Designing a minibinder for an IDEAL domain-containing protein

The target is an IDEAL domain-containing protein, or possibly one domain of it.

Target sequence: MNQEQFLHHPEVLHLRAILVESLYFQKLTHSLFDDILMNVDKIYKDRDRLIEFIKKEQLLGDYERFLQLKELEE

Starting binder: SPDEDASRRILIAVLRIWVRQLELYAIVYQDDERLSREISDMIRELREAVDDGERRPGDASERRMADVARRAKALQYRLAARLLA

All structures and binding outcomes here are computed predictions, and none has been measured.

Round 1 changes D to E at position 59, in the binder's third helix, where the aspartate only grazes target Y44. Following this mutation, the target is predicted to be bound better than by the starting design. E59 rests against target Y44 and forms a salt bridge with target R47. The extra methylene probably supplies the reach, outweighing a closer approach to the target's negatively charged D48. The mutation is carried forward.

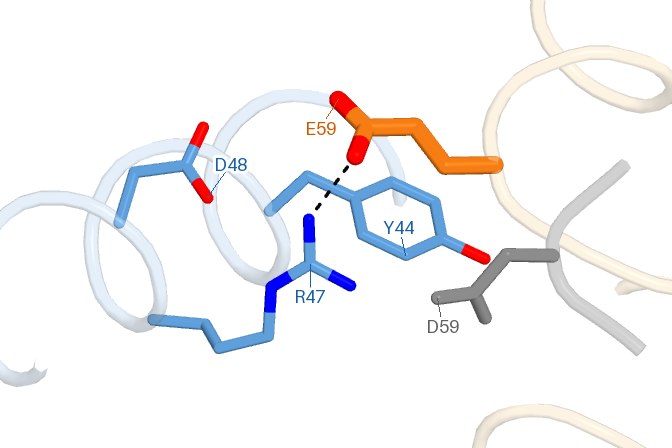
D to E at position 59 beside target Y44, R47 and D48, with the old side chain gray, the new one orange and target residues blue. Each close-up shows one of several predicted models, with close polar atoms joined by dashes; the text counts only contacts that most of the models share.

Round 2 changes Q to A at position 30, a binder loop residue with no steady target contact. The model expects binding to hold. The alanine touches target F6, apparently too little to matter, and the best design so far keeps its glutamine.

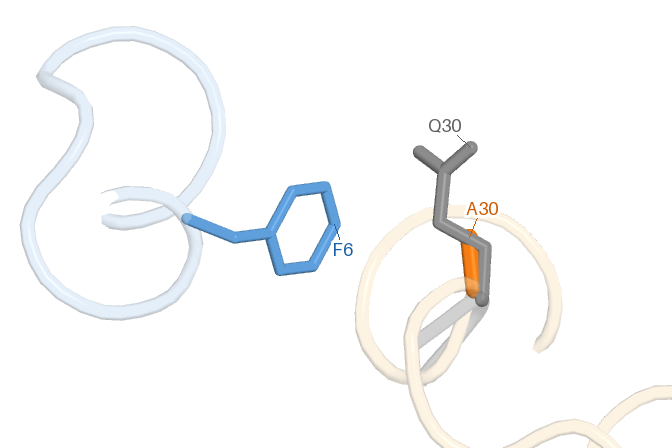
Q to A at position 30 near target F6, with the old binder overlaid on the new pose.

Round 3 changes L to G at position 84, where the end of the binder's third helix leans on target L23. With glycine there, the complex is predicted to be about as stable as before. G84 merely brushes target R16, which suggests that this leucine's contact is dispensable. The mutation is not kept.

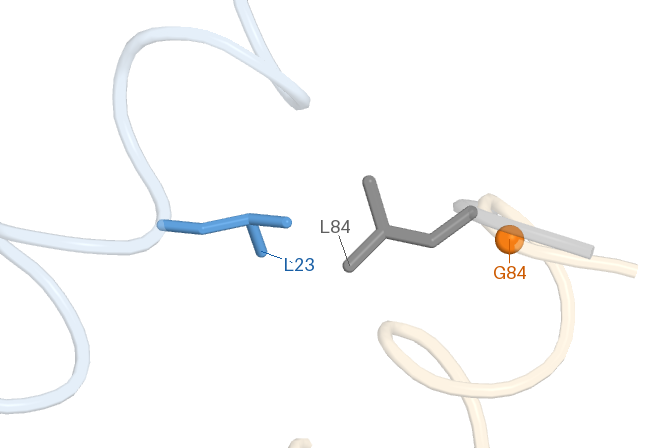
L to G at position 84, with target L23.

Round 4 changes W to T at position 18, in the binder's first helix. The tryptophan hydrogen bonds to target T29 and lies against target T29, H30 and F33. The variant's predicted affinity comes out behind that of the best design so far. The model cannot place this binder confidently, but threonine is probably too short to cover the same surface. W18 stays.

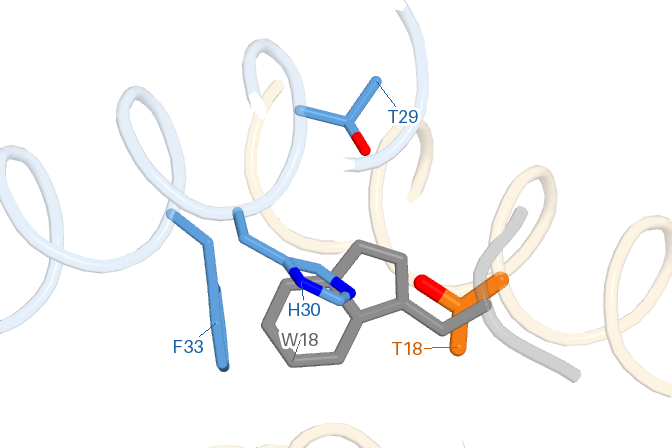
W to T at position 18, with target T29, H30 and F33.

Round 5 changes Q to L at position 76, where the third-helix glutamine touches and hydrogen bonds to target H30. This mutation leaves predicted binding about as it is. The leucine contacts target Q26 instead, with a hydrogen bond involving the backbone. One set of contacts may offset the other, and Q76 is retained.

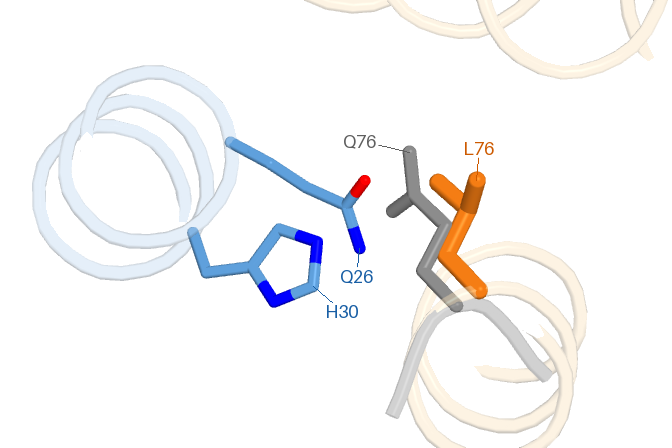
Q to L at position 76, with target Q26 and H30.

Round 6 changes W to H at position 18, replacing the binder's indole beside target T29, H30 and F33. After this swap, the target is expected to be bound far worse than by the best design so far. No reliable arrangement of the complex emerges. Histidine can donate a hydrogen bond, but its smaller, more polar ring probably cannot match the indole's packing. The mutation is dropped.

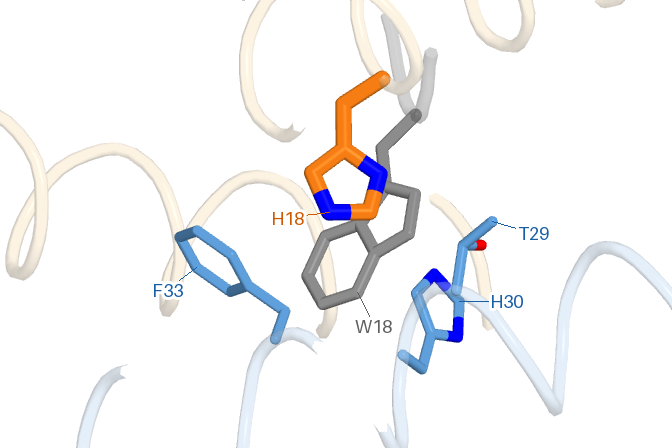
W to H at position 18, with target T29, H30 and F33.

Round 7 changes L to D at position 83. This third-helix leucine nestles among target R16, L19, V20 and L23, with a backbone hydrogen bond to that arginine. For the aspartate, the model expects binding to fall. The new contacts are uncertain, but putting a charge on a mostly hydrophobic patch likely costs more than any attraction to the arginine repays. L83 stays.

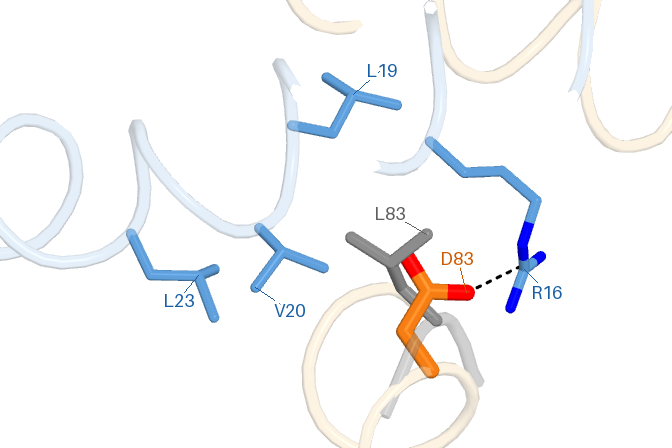
L to D at position 83, with target R16, L19, V20 and L23.

Round 8 changes Y to E at position 77, where the third-helix tyrosine lies against target H30. Assuming the binder takes this mutation, the modelled complex is about as stable as before. The glutamate only skims target Q26 and H30, while binder Q76 gains a backbone hydrogen bond to target Q26. The ring seems to contribute little, but with no gain the design is left alone.

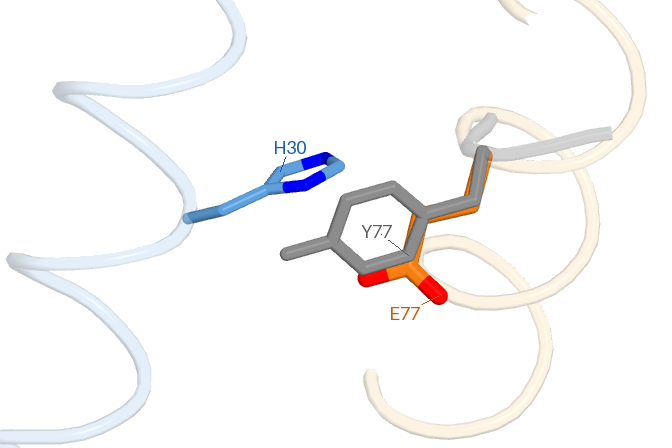
Y to E at position 77, with target H30.

Round 9 changes W to N at position 18, putting a small amide where the binder meets target T29, H30 and F33. Set against the best design so far, its computed affinity comes out far behind. There is no trustworthy structure to inspect, though the loss of broad nonpolar surface is a plausible cause. The tryptophan is kept.

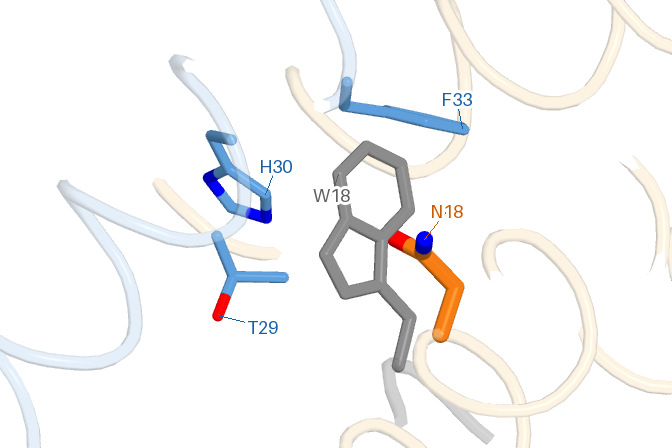
W to N at position 18, with target T29, H30 and F33.

Round 10 changes K to Q at position 73. This third-helix lysine runs along target H30 and F33 and forms a salt bridge with target D34. The swap leaves expected binding essentially unchanged. Glutamine preserves the packing and hydrogen bonds to the same aspartate, so the positive charge appears optional. K73 remains in the design.

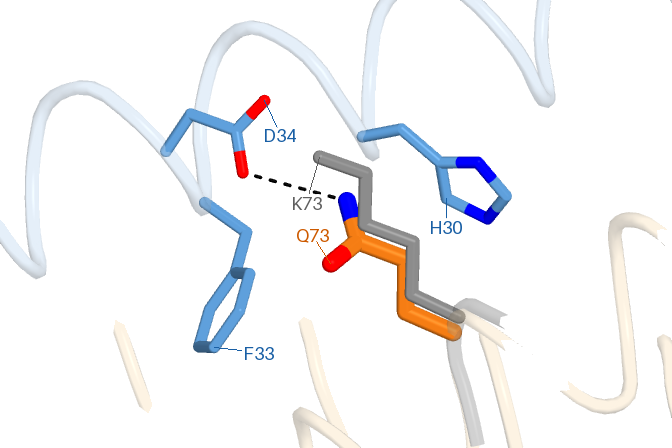
K to Q at position 73, with target H30, F33 and D34.

Round 11 changes I to L at position 17, where the binder's first helix touches target F25. Following the mutation, the target is predicted to be bound about as well as by the best design so far. The leucine finds no lasting contact, but binder D31 now meets target Q3, and binder A80 meets target L23. These gains may balance the loss. I17 stays.

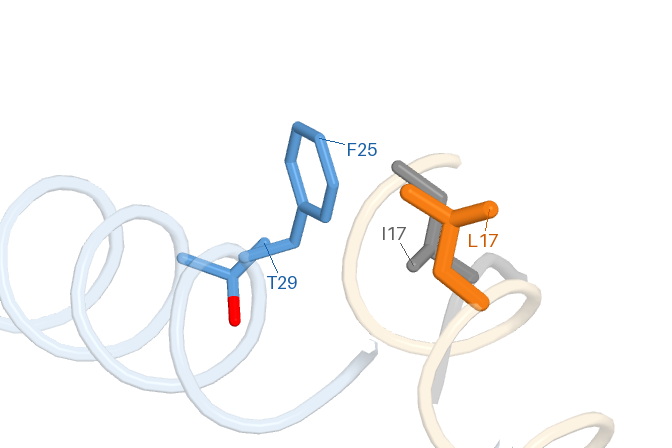
I to L at position 17, with target F25 and T29.

Round 12 changes L to V at position 11, a first-helix residue resting on target F33. For valine, the model expects binding to hold. It touches target F33 and I36, and binder L15 also reaches target F33. Meanwhile binder V14 loses target L32, binder R70 loses target F33 and L37, and binder R63 nears the like-charged target R47. Contacts seem to be reshuffled without net benefit, and the mutation is set aside.

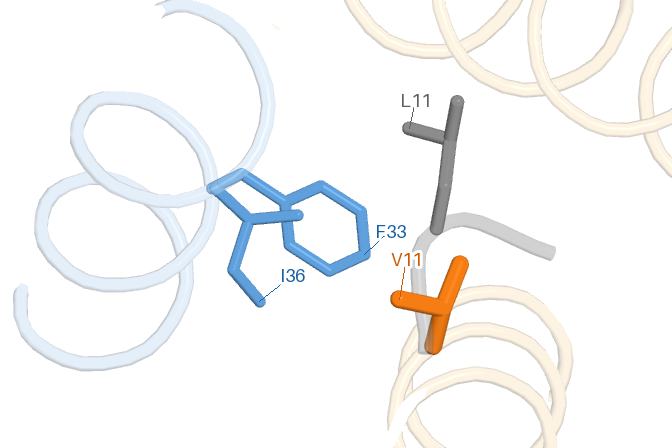
L to V at position 11, with target F33 and I36.

Round 13 changes W to F at position 18, offering target T29, H30 and F33 a different aromatic partner. With phenylalanine in the binder, the complex is predicted to be far less stable, and its geometry is uncertain. An aromatic ring alone appears insufficient, perhaps because this one is smaller and cannot hydrogen bond to target T29. W18 is retained.

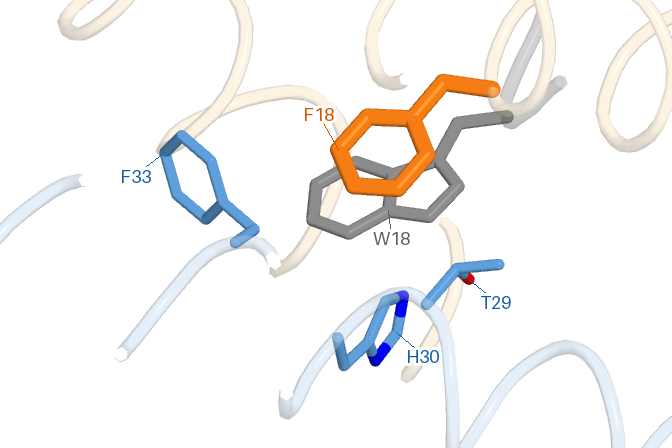
W to F at position 18, with target T29, H30 and F33.

Round 14 changes D to L at position 31, in the loop after the binder's first helix, where the aspartate has no consistent target partner. The variant's predicted affinity comes out far ahead of the best design so far. L31 settles against target M1, Q3 and F6, with a backbone hydrogen bond to target Q3. Binder V28 gains its own backbone hydrogen bond to that glutamine and touches target V12. Farther away, binder L11 reaches target I36, while binder L83 loses its hydrogen bond to target R16 and its contact with target L23. A nonpolar side chain probably suits the methionine and phenylalanine at the target's N-terminus much better than a carboxylate, letting the loop extend the interface. L31 is carried forward alongside E59.

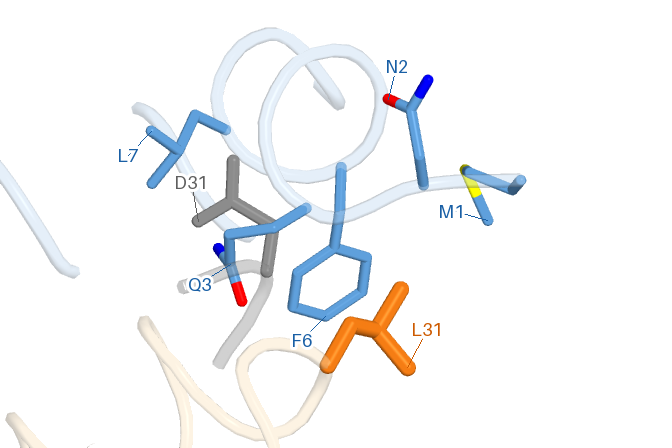
D to L at position 31, with target M1, N2, Q3, F6 and L7.

Round 15 changes W to N at position 18 in this updated binder, whose tryptophan still contacts target T29, H30 and F33. The mutation greatly weakens predicted binding. Asparagine scarcely reaches target T29 and H30. Binder L11, V14 and L15 pick up hydrophobic contacts, but binder I10 loses target L32, and binder Q21 loses its hydrogen bonds to target S22 and Q26. The tryptophan may therefore help seat the whole helix, and it stays.

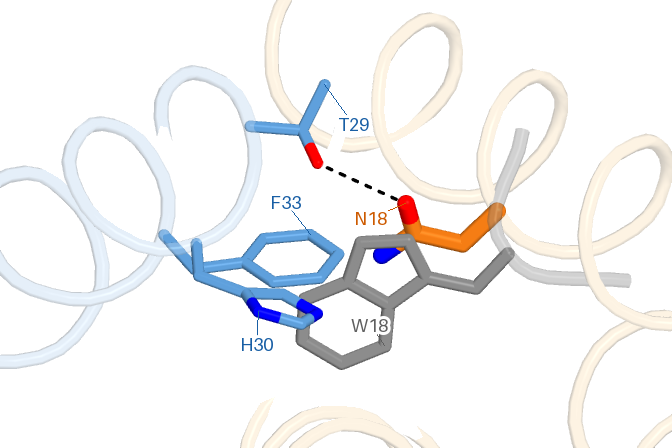
W to N at position 18, shown with target T29, H30 and F33.

Round 16 changes V to E at position 28. Near the end of the binder's first helix, this valine sits among target V12, L15, R16 and L19 and makes a backbone hydrogen bond to target Q3. After the mutation, the target is expected to be bound far worse than by the best design so far. Glutamate forms a salt bridge with target R16 but gives up target V12 and L15. Binder positions 28 and 31 lose their hydrogen bonds to target Q3, and binder Y29 loses target L7. The salt bridge apparently cannot pay for disturbing this hydrophobic site and the neighboring loop. V28 is kept.

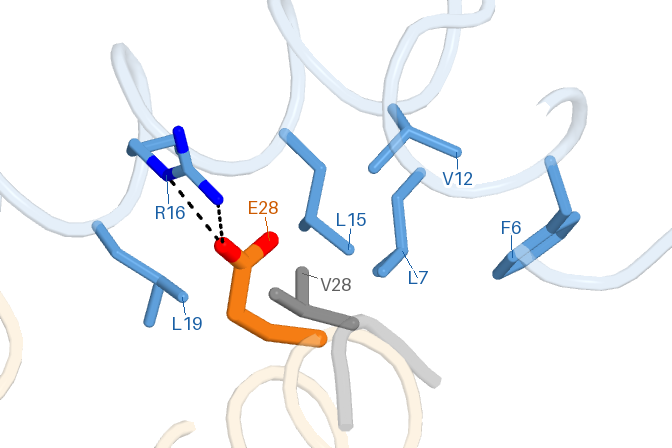
V to E at position 28, with target F6, L7, V12, L15, R16 and L19.

Round 17 changes L to G at position 31, where the binder loop meets target M1, Q3 and F6. For glycine, the model expects binding to fall sharply. The backbone hydrogen bond to target Q3 survives, but the packing disappears, as does binder Y29's contact with target L7. This suggests that the gain in round 14 comes from the leucine side chain, beyond simply removing a charge. L31 stays.

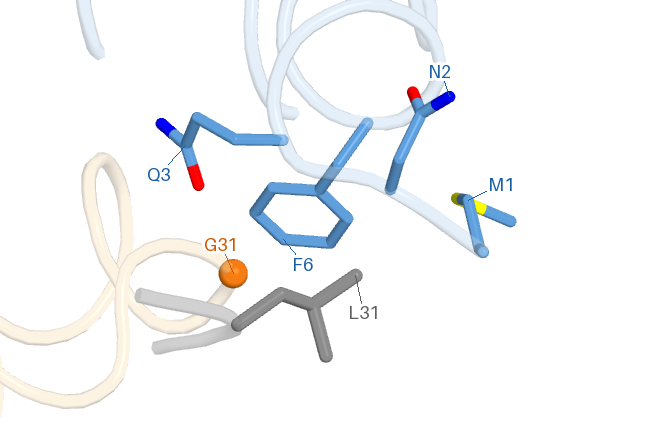
L to G at position 31, with target M1, N2, Q3 and F6.

Round 18 changes E to I at position 62, where the third-helix glutamate hydrogen bonds to target Y44. Assuming the binder acquires isoleucine, the complex is predicted to be more stable. I62 rests against target V40, and binder E4 now touches and hydrogen bonds to target Y44. Binder L11 loses target I36, and binder E59 loses a backbone hydrogen bond to the tyrosine. The likely benefit is an added hydrophobic contact while the tyrosine still has a polar partner. The mutation is carried forward.

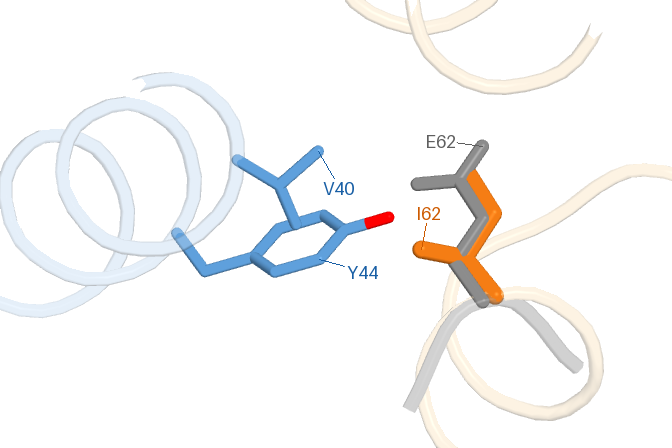
E to I at position 62, with target V40 and Y44.

The best design overall combines D to E at position 59, D to L at position 31 and E to I at position 62. It is predicted to bind far better than the starting design, with a confidently modelled interface.

Final binder: SPDEDASRRILIAVLRIWVRQLELYAIVYQLDERLSREISDMIRELREAVDDGERRPGEASIRRMADVARRAKALQYRLAARLLA

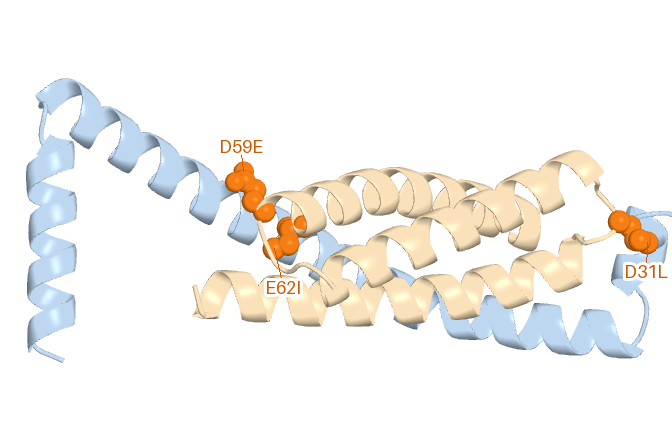
The final complex, with the target pale blue, the binder pale orange and side chains that differ from the start as orange spheres.

The predictions favor a binder that covers the hydrophobic patches along this target's helices and reaches its N-terminus. That means tryptophan at binder position 18 against target T29, H30 and F33, a compact nonpolar residue such as valine at 28, leucine at 31 against target M1 and F6, and leucine at 83 against target L19 and V20. At the other end of the site, they favor isoleucine at binder position 62 for target V40, and glutamate at 59 to reach target R47.

Binder positions 11, 17, 30, 73, 76, 77 and 84 each tolerate the one substitution tried, with no predicted gain. The changes to avoid, on these predictions, are replacing binder W18 with something smaller, even another aromatic, stripping the side chain from position 31, and placing an acidic residue at 28, 31 or 83, even where target R16 offers a salt bridge.